# Fitting a nanobody to the helices of Skp

One glutamate stands out on our target, the bacterial chaperone Skp: it meets both an arginine and a tyrosine of the starting nanobody. Around it lies a helical surface of mixed polar and hydrophobic side chains.

Target: MRSIWLGFFCLLLYGSQATAADFKVGYVQVDKLLQEAPQTAETGKKLEKEFSPRSLELDKLQKQIRDLESQLDHDRATSMTEAERRQKERQLNNSRLEFQSKQRELREDINLRKNEELALLQERINKAVQTVAESEGYDLVAYSGVAYASKRIDITDKVLKLLGKK

Starting nanobody: EVQLVESGGGLVQPGRSLTLSCAASGFTFSGYAMGWYRQAPGKQRELVAAIFGSLKNYIDSVRGRFTISRDNAKNSIYLQMNSLRPEDTALYYCARMSLFGMGPGSANYWGQGTQVTVSS

A model of the two together, with the target as the first chain:
Amino acid sequence: MRSIWLGFFCLLLYGSQATAADFKVGYVQVDKLLQEAPQTAETGKKLEKEFSPRSLELDKLQKQIRDLESQLDHDRATSMTEAERRQKERQLNNSRLEFQSKQRELREDINLRKNEELALLQERINKAVQTVAESEGYDLVAYSGVAYASKRIDITDKVLKLLGKK
Amino acid sequence: EVQLVESGGGLVQPGRSLTLSCAASGFTFSGYAMGWYRQAPGKQRELVAAIFGSLKNYIDSVRGRFTISRDNAKNSIYLQMNSLRPEDTALYYCARMSLFGMGPGSANYWGQGTQVTVSS
Repeated sequence: MRSIWLGFFCLLLYGSQATAADFKVGYVQVDKLLQEAPQTAETGKKLEKEFSPRSLELDKLQKQIRDLESQLDHDRATSMTEAERRQKERQLNNSRLEFQSKQRELREDINLRKNEELALLQERINKAVQTVAESEGYDLVAYSGVAYASKRIDITDKVLKLLGKK
Repeated sequence: EVQLVESGGGLVQPGRSLTLSCAASGFTFSGYAMGWYRQAPGKQRELVAAIFGSLKNYIDSVRGRFTISRDNAKNSIYLQMNSLRPEDTALYYCARMSLFGMGPGSANYWGQGTQVTVSS
């Protein structure tokens, strides 16, 4: 009589090993998404068009600098008066300073615009990650501070595919 | 897959010119920054020039001598190297760069390289 009651109680204990709800962790390579998303190429084309006039202005100024350098390096300089030579040398120096200043300003402005577009693209990526995570039942998706993630939990290509459909 | 194939390297005398070419495939070319890197024997790979649309950037040692250009219709970039010096001797790599960088650490795909040797 004692053994029957112990056996039945042990079966209930084994059946009560239901785990806590499965905890599903994903991993996403945000750097790969930023580099490979089709929206990245679209943003690149937009910025290229936005800054093209200022890039052309720099190209023209650089050509003017080369022309002045050529005029001052050849034997043509021996047919200039000393006053003409000094005037062209001042013009060359001023043009070099202007080129350096305008080039720095253009790079700074492009960097500001890139940072604005990066923030927008990161928000779009975050939404796409959330969509994949919710549709596939992930509880957490890590994107940084991870020493190792197996290919099995890496959802990067799925997110990238979703980004490509929009 | 991203593929980058360089060509146009060779042996030249100091003061001469070369043009390098890079043919790209496997991605939307016109939306990305592209660059030329070089690696001299015993040195780390260094950025030489970068291009984004029509915006160009050069390291100081090549500014005024080298010109980067691109042709989106041919999925290609070029490096015109004038007034070559012995210190320009290196293996030259084409690279695709991140949109969000044109600096030395921005490359994420590389070609196999083309050798440029400048010597008497």

All structures and binding outcomes here are computed predictions, not laboratory measurements. Numbering is sequential along each chain, with no antibody scheme. Target residues are marked as Skp's, and all others belong to the nanobody. Each mutant is built on and compared with the working design, the best so far, and replaces it only by ranking better.

## 1. S54N + L99E

Ser54 in CDR2 grazes Skp's Ser55. Leu99 in CDR3 rests on Skp's Thr40 and Thr43, its backbone hydrogen-bonded to Skp's Lys114. What does S54N + L99E do?

Result: The ranking hardly moves. Both new side chains make only glancing contacts, and Arg96 loses its salt bridge to Skp's Glu36. Phe100 gains packing on Skp's Thr40, which may partly compensate.

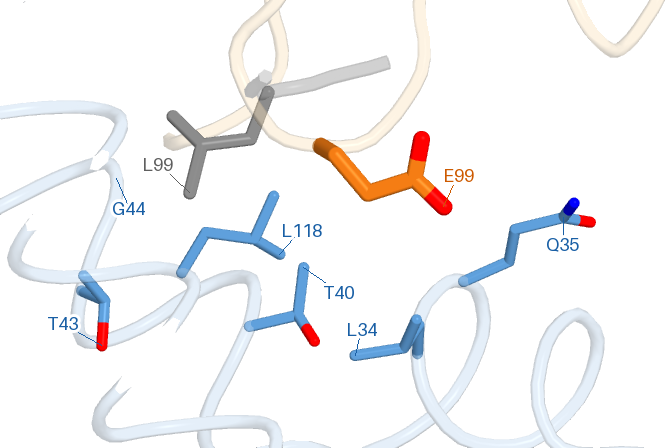
L99E near Skp's Thr40 and Thr43, with the old side chain gray, the new one orange and target residues blue. These views use one predicted model apiece and draw its polar contacts as dashes; the discussion ignores those that don't recur across predictions.

## 2. F100Y

Phe100 in CDR3 lies against Skp's Lys114 and Leu118. Does adding a hydroxyl matter?

Result: Predicted binding is about the same. Tyr100 contacts Skp's Leu118 and Leu121, so either ring seems to suit this hydrophobic patch.

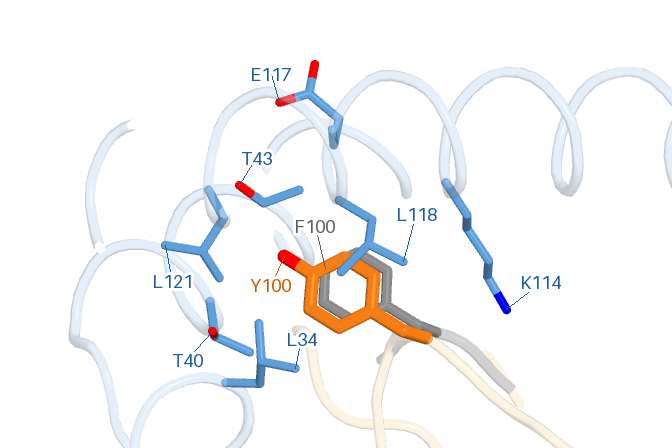
F100Y beside Skp's Lys114, Leu118 and Leu121.

## 3. F52R

Phe52 in CDR2 sits on Skp's Leu47. How does arginine fare there?

Result: The mutant ranks far worse and cannot be placed reliably on Skp. A charged group probably makes a poor partner for leucine.

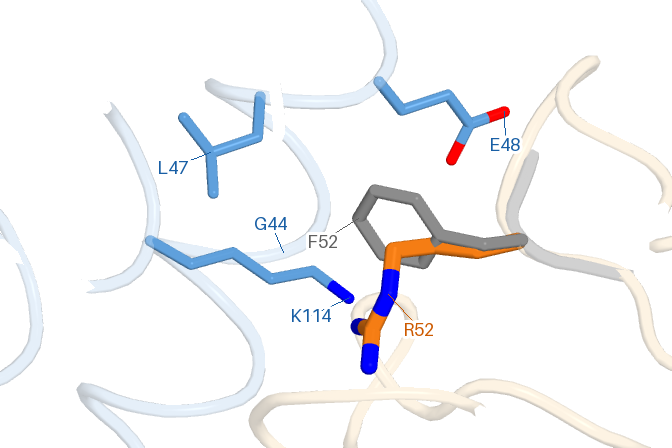
F52R overlaid on the earlier pose, near Skp's Leu47 and Glu48.

## 4. N108D

Asn108 in CDR3 touches and hydrogen-bonds to Skp's Gln35. What follows when its amide becomes an acid?

Result: The change is predicted to weaken binding, and the pose becomes uncertain. Aspartate's side chain cannot donate a hydrogen bond, and Skp's nearby Glu36 may repel it.

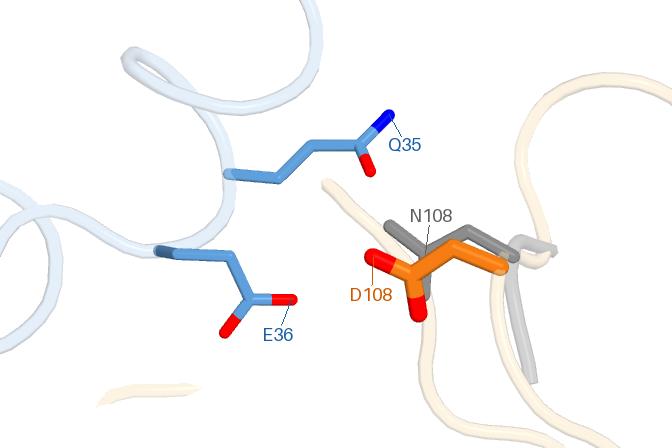
N108D overlaid on the earlier pose, beside Skp's Gln35 and Glu36.

## 5. F100I

What if isoleucine replaces Phe100 against Skp's Lys114 and Leu118?

Result: It ranks worse, with no dependable model of the complex. Since tyrosine is tolerated, this patch likely prefers a broad ring to a short, branched chain.

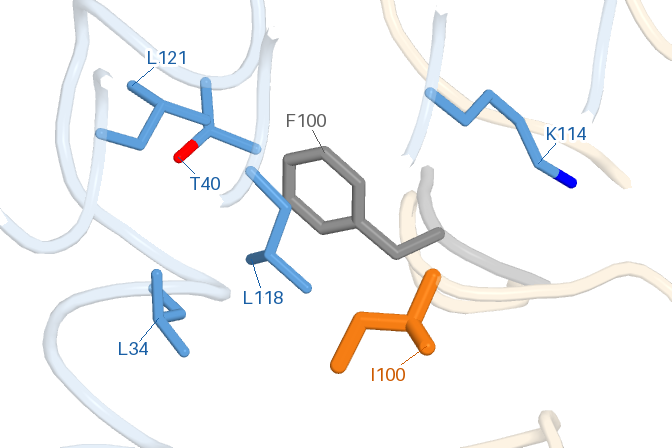
F100I near Skp's Lys114, Leu118 and Leu121.

## 6. G101R

Gly101 in CDR3 only brushes Skp's Lys114. What does a long, positive side chain do here?

Result: The mutant ranks about level. Arg101 finds no lasting partner and may face solvent. Packing of Thr28 on Skp's Ala41 and of Phe100 on Skp's Lys114 disappears without evident cost.

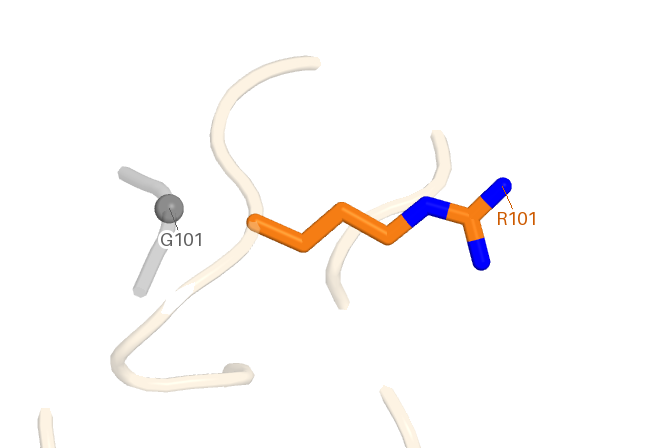
G101R, with no Skp residue near enough to draw.

## 7. T28I

Thr28 in CDR1 leans on Skp's Ala41. How does the more hydrophobic isoleucine compare?

Result: Predicted binding weakens sharply, and no trustworthy pose emerges. Extra bulk or the missing hydroxyl may matter, but the original contact does not explain so large a loss.

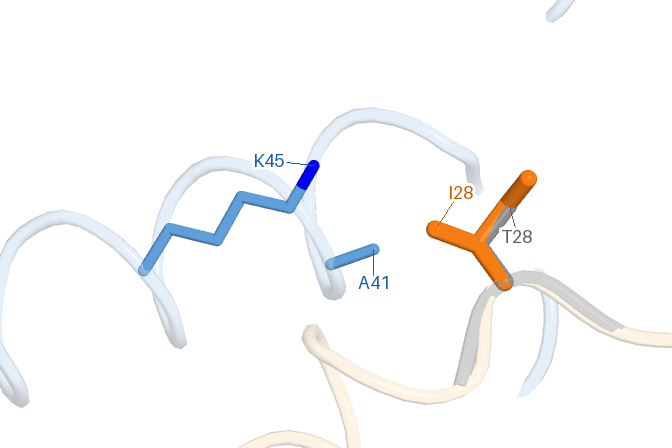
T28I overlaid on the earlier pose, near Skp's Ala41 and Lys45.

## 8. F52I

Phe52 covers Skp's Leu47. What happens with isoleucine, which is hydrophobic but has no ring?

Result: The mutant ranks worse, its placement unresolved. Hydrophobicity alone appears insufficient here.

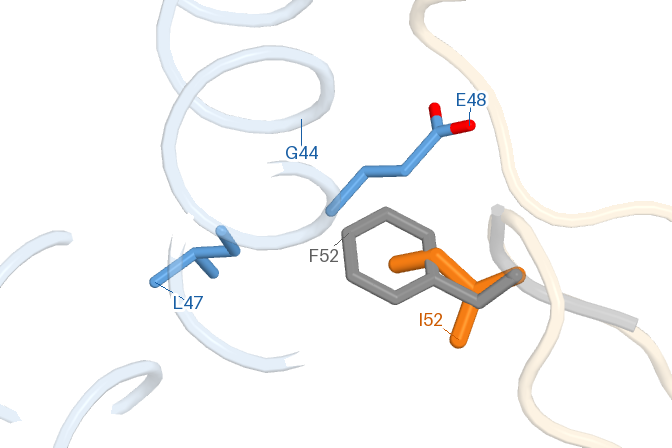
F52I beside Skp's Gly44, Leu47 and Glu48.

## 9. T28E + R96D

Thr28 contacts Skp's Ala41, while Arg96 in CDR3 forms a salt bridge with Skp's Glu36. What if both become acidic?

Result: This pair ranks far worse and yields no reliable pose. Asp96 would face a like charge, though the change at 28 could also be responsible.

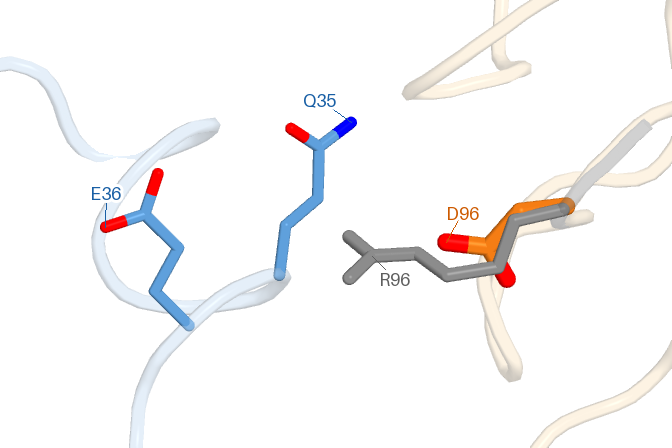
R96D near Skp's Gln35 and Glu36.

## 10. F100I + Y109R

Phe100 meets Skp's Lys114 and Leu118, and Tyr109 in CDR3 hydrogen-bonds to Skp's Glu36. How does F100I + Y109R fare?

Result: Binding is predicted to weaken greatly, and the geometry is uncertain. F100I alone costs less, suggesting that Y109R adds to the harm.

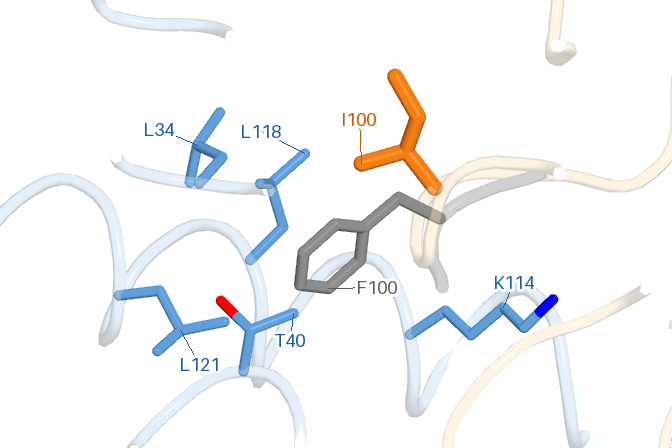
F100I among Skp's Thr40, Lys114 and Leu118.

## 11. N57E

Asn57 in CDR2 just reaches Skp's Arg107. What does glutamate do in its place?

Result: N57E is predicted to strengthen binding and joins the working design. Glu57 forms a salt bridge with Skp's Arg107, probably helped by both its charge and its extra length.

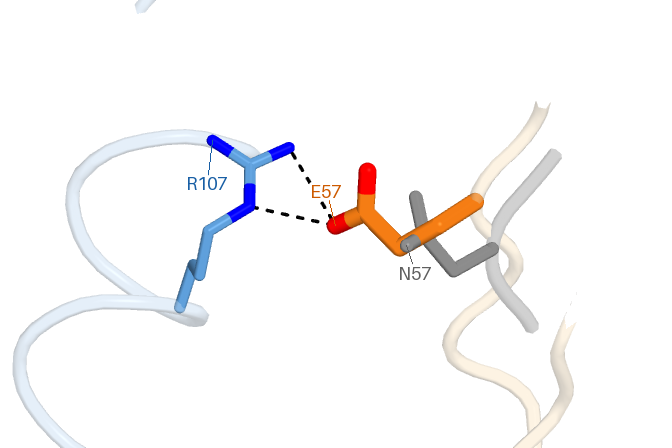
N57E beside Skp's Arg107.

## 12. M102I + Y109R

Met102 in CDR3 skims Skp's Lys114, while Tyr109 lies against and hydrogen-bonds to Skp's Glu36. What comes of M102I + Y109R?

Result: The mutant ranks worse. Ile102 has no stable contact. Arg109 makes a salt bridge to Skp's Glu36 but Arg96 loses its own, so the arginines may compete. Neither change is tested alone.

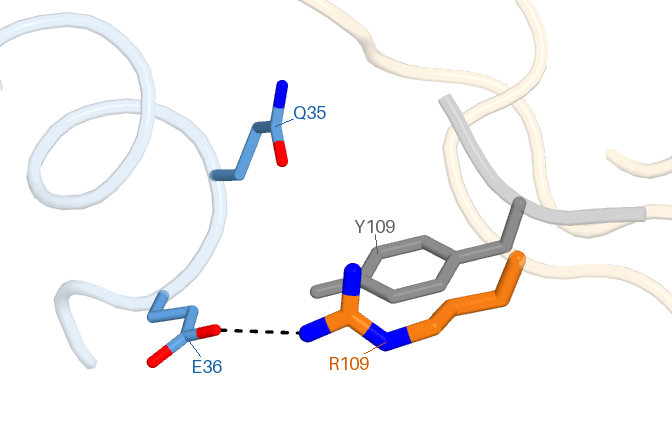
Y109R near Skp's Gln35 and Glu36.

## 13. Y32F + G53P

Tyr32 in CDR1 rests on Skp's Ala41 and hydrogen-bonds to the backbone of Skp's Gln35. Gly53 in CDR2 grazes Skp's Glu48. What is the effect of Y32F + G53P?

Result: The ranking is essentially unchanged. Phe32 keeps the packing but loses the hydrogen bond, while Pro53 settles against Skp's Leu47 and Glu48. Other contacts shift too, and gains may offset losses.

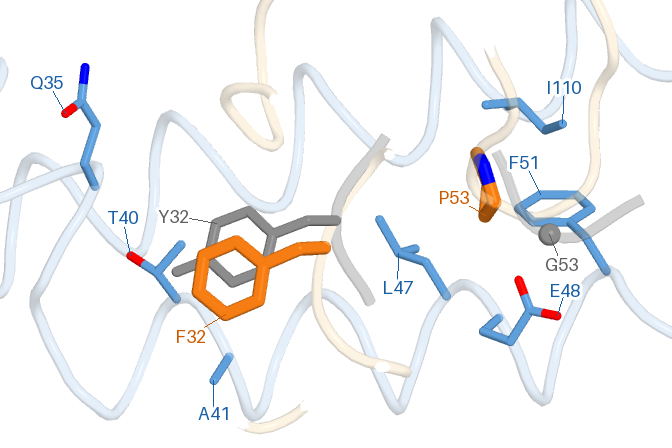
Y32F + G53P with Skp's Gln35, Ala41, Leu47 and Glu48.

## 14. L99H

Leu99 nestles against Skp's Thr40, Thr43 and Gly44, its backbone bonded to Skp's Lys114. How does histidine compare?

Result: It ranks far worse, without a credible pose. A rigid polar ring may fit badly against the helix. Polarity alone is an unlikely cause, since flexible glutamate is tolerated in mutant 1.

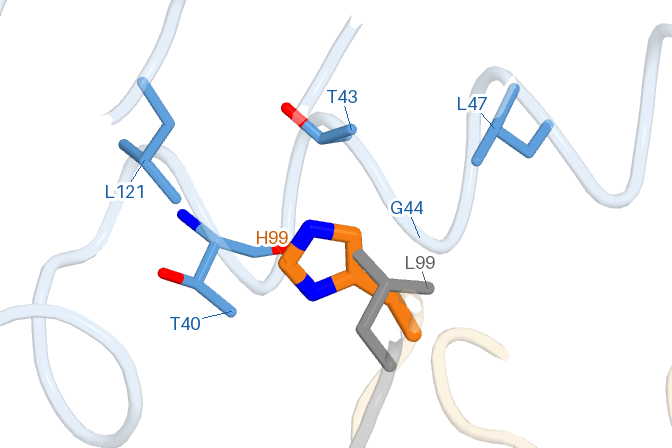
L99H near Skp's Thr40, Thr43 and Gly44.

## 15. F52M

Phe52 now spans Skp's Leu47 and Ile110. What happens with flexible methionine?

Result: Weaker binding is predicted. Met52 only brushes Skp's Glu48 and Ile110, and Leu99 loses its backbone bond to Skp's Lys114. Together with F52R and F52I, this suggests that the ring's shape matters.

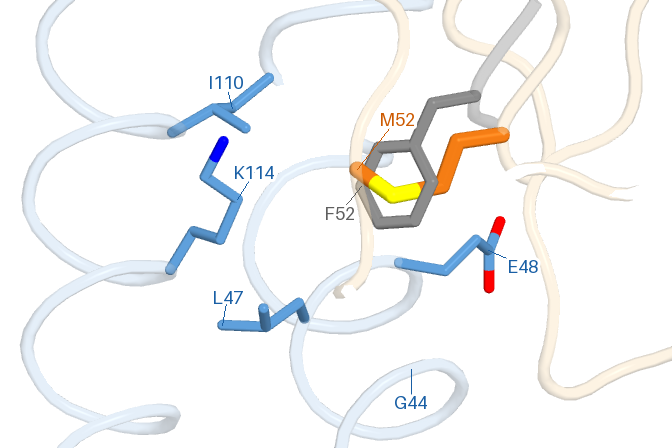
F52M beside Skp's Leu47, Glu48 and Ile110.

## 16. S54R + F100Y

Ser54 sits against Skp's Ser55, and Phe100 against Skp's Lys114, Leu118 and Leu121. What does S54R + F100Y do?

Result: The mutant ranks better, and both changes carry forward. Arg54 adds a salt bridge to Skp's Asp59, and Tyr100 contacts Skp's Thr40, Glu117, Leu118 and Leu121, although Thr28's packing and Leu99's backbone bond are lost. F100Y alone is neutral in the starting design, which points toward Arg54, but the two may cooperate.

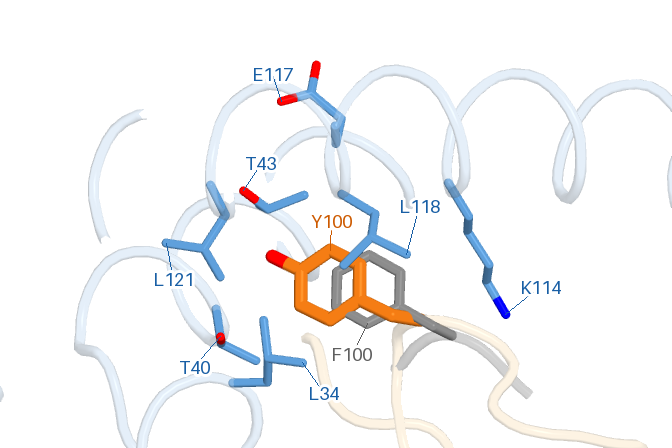
F100Y with Skp's Thr40, Glu117, Leu118 and Leu121.

## 17. R96N + N108E

Arg96 pairs with Skp's Glu36 and hydrogen-bonds to the backbone of Skp's Gln35, a residue Asn108 also touches. How does R96N + N108E fare?

Result: The pair is predicted to weaken binding. Both new residues contact Skp's Gln35, but the salt bridge is gone. Removing a positive charge and adding a negative one near Skp's Glu36 could each contribute.

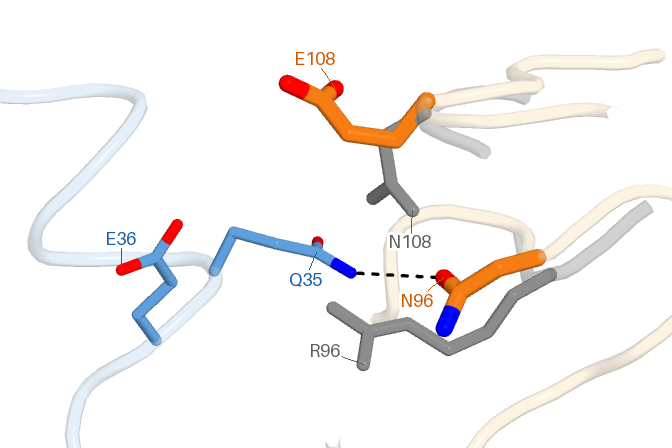
R96N + N108E beside Skp's Gln35 and Glu36.

## 18. L55Y

Leu55 in CDR2 makes only faint contact with Skp's Ser55, Leu106 and Ile110. What does tyrosine do there?

Result: L55Y ranks better and enters the working design. Tyr55 lies against Skp's Leu58, Gln103, Leu106, Arg107 and Ile110, apparently filling space that leucine leaves open. Lys56 gains a salt bridge to Skp's Asp59, while Arg54 now hydrogen-bonds to Skp's Ser52.

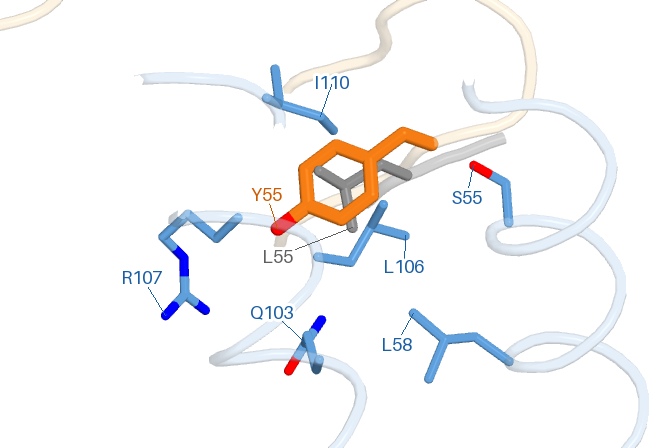
L55Y among Skp's Leu58, Gln103, Leu106, Arg107 and Ile110.

## What Skp wants from a binder

The best design carries S54R + L55Y + N57E + F100Y. It ranks far better than the start, and its interface is predicted with confidence.

Final nanobody: EVQLVESGGGLVQPGRSLTLSCAASGFTFSGYAMGWYRQAPGKQRELVAAIFGRYKEYIDSVRGRFTISRDNAKNSIYLQMNSLRPEDTALYYCARMSLYGMGPGSANYWGQGTQVTVSS

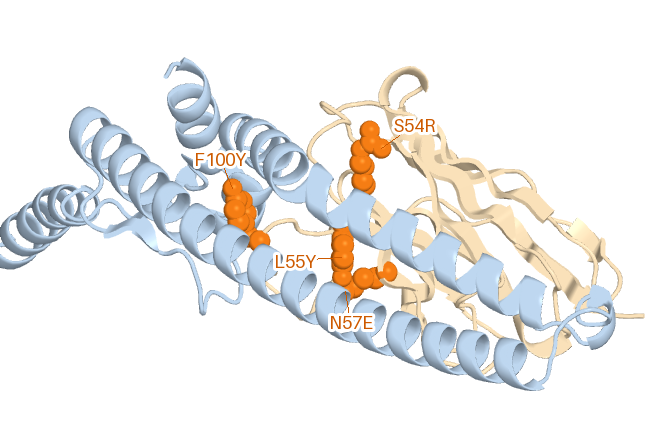
The final complex, with Skp pale blue, the nanobody pale orange and changed side chains as orange spheres.

The predictions favor aromatic rings on Skp's hydrophobic patches: Phe52 over Skp's Leu47 and Ile110, Tyr55 by Skp's Leu58 and Leu106, and tyrosine or phenylalanine at 100 against Skp's Leu118 and Leu121.

Around these rings they favor complementary charges, with Glu57 facing Skp's Arg107, basic residues at 54 and 56 near Skp's Asp59, and Arg96 joined by Tyr109 at Skp's Glu36. They also support keeping small Thr28, neutral Asn108 and aliphatic Leu99.

The changes to avoid, by these predictions, are removing the ring at 52 or 100, placing isoleucine at 28 or histidine at 99, and bringing acids close to Skp's Glu36. A second arginine aimed at that glutamate also looks unfavorable, though it appears only alongside other changes.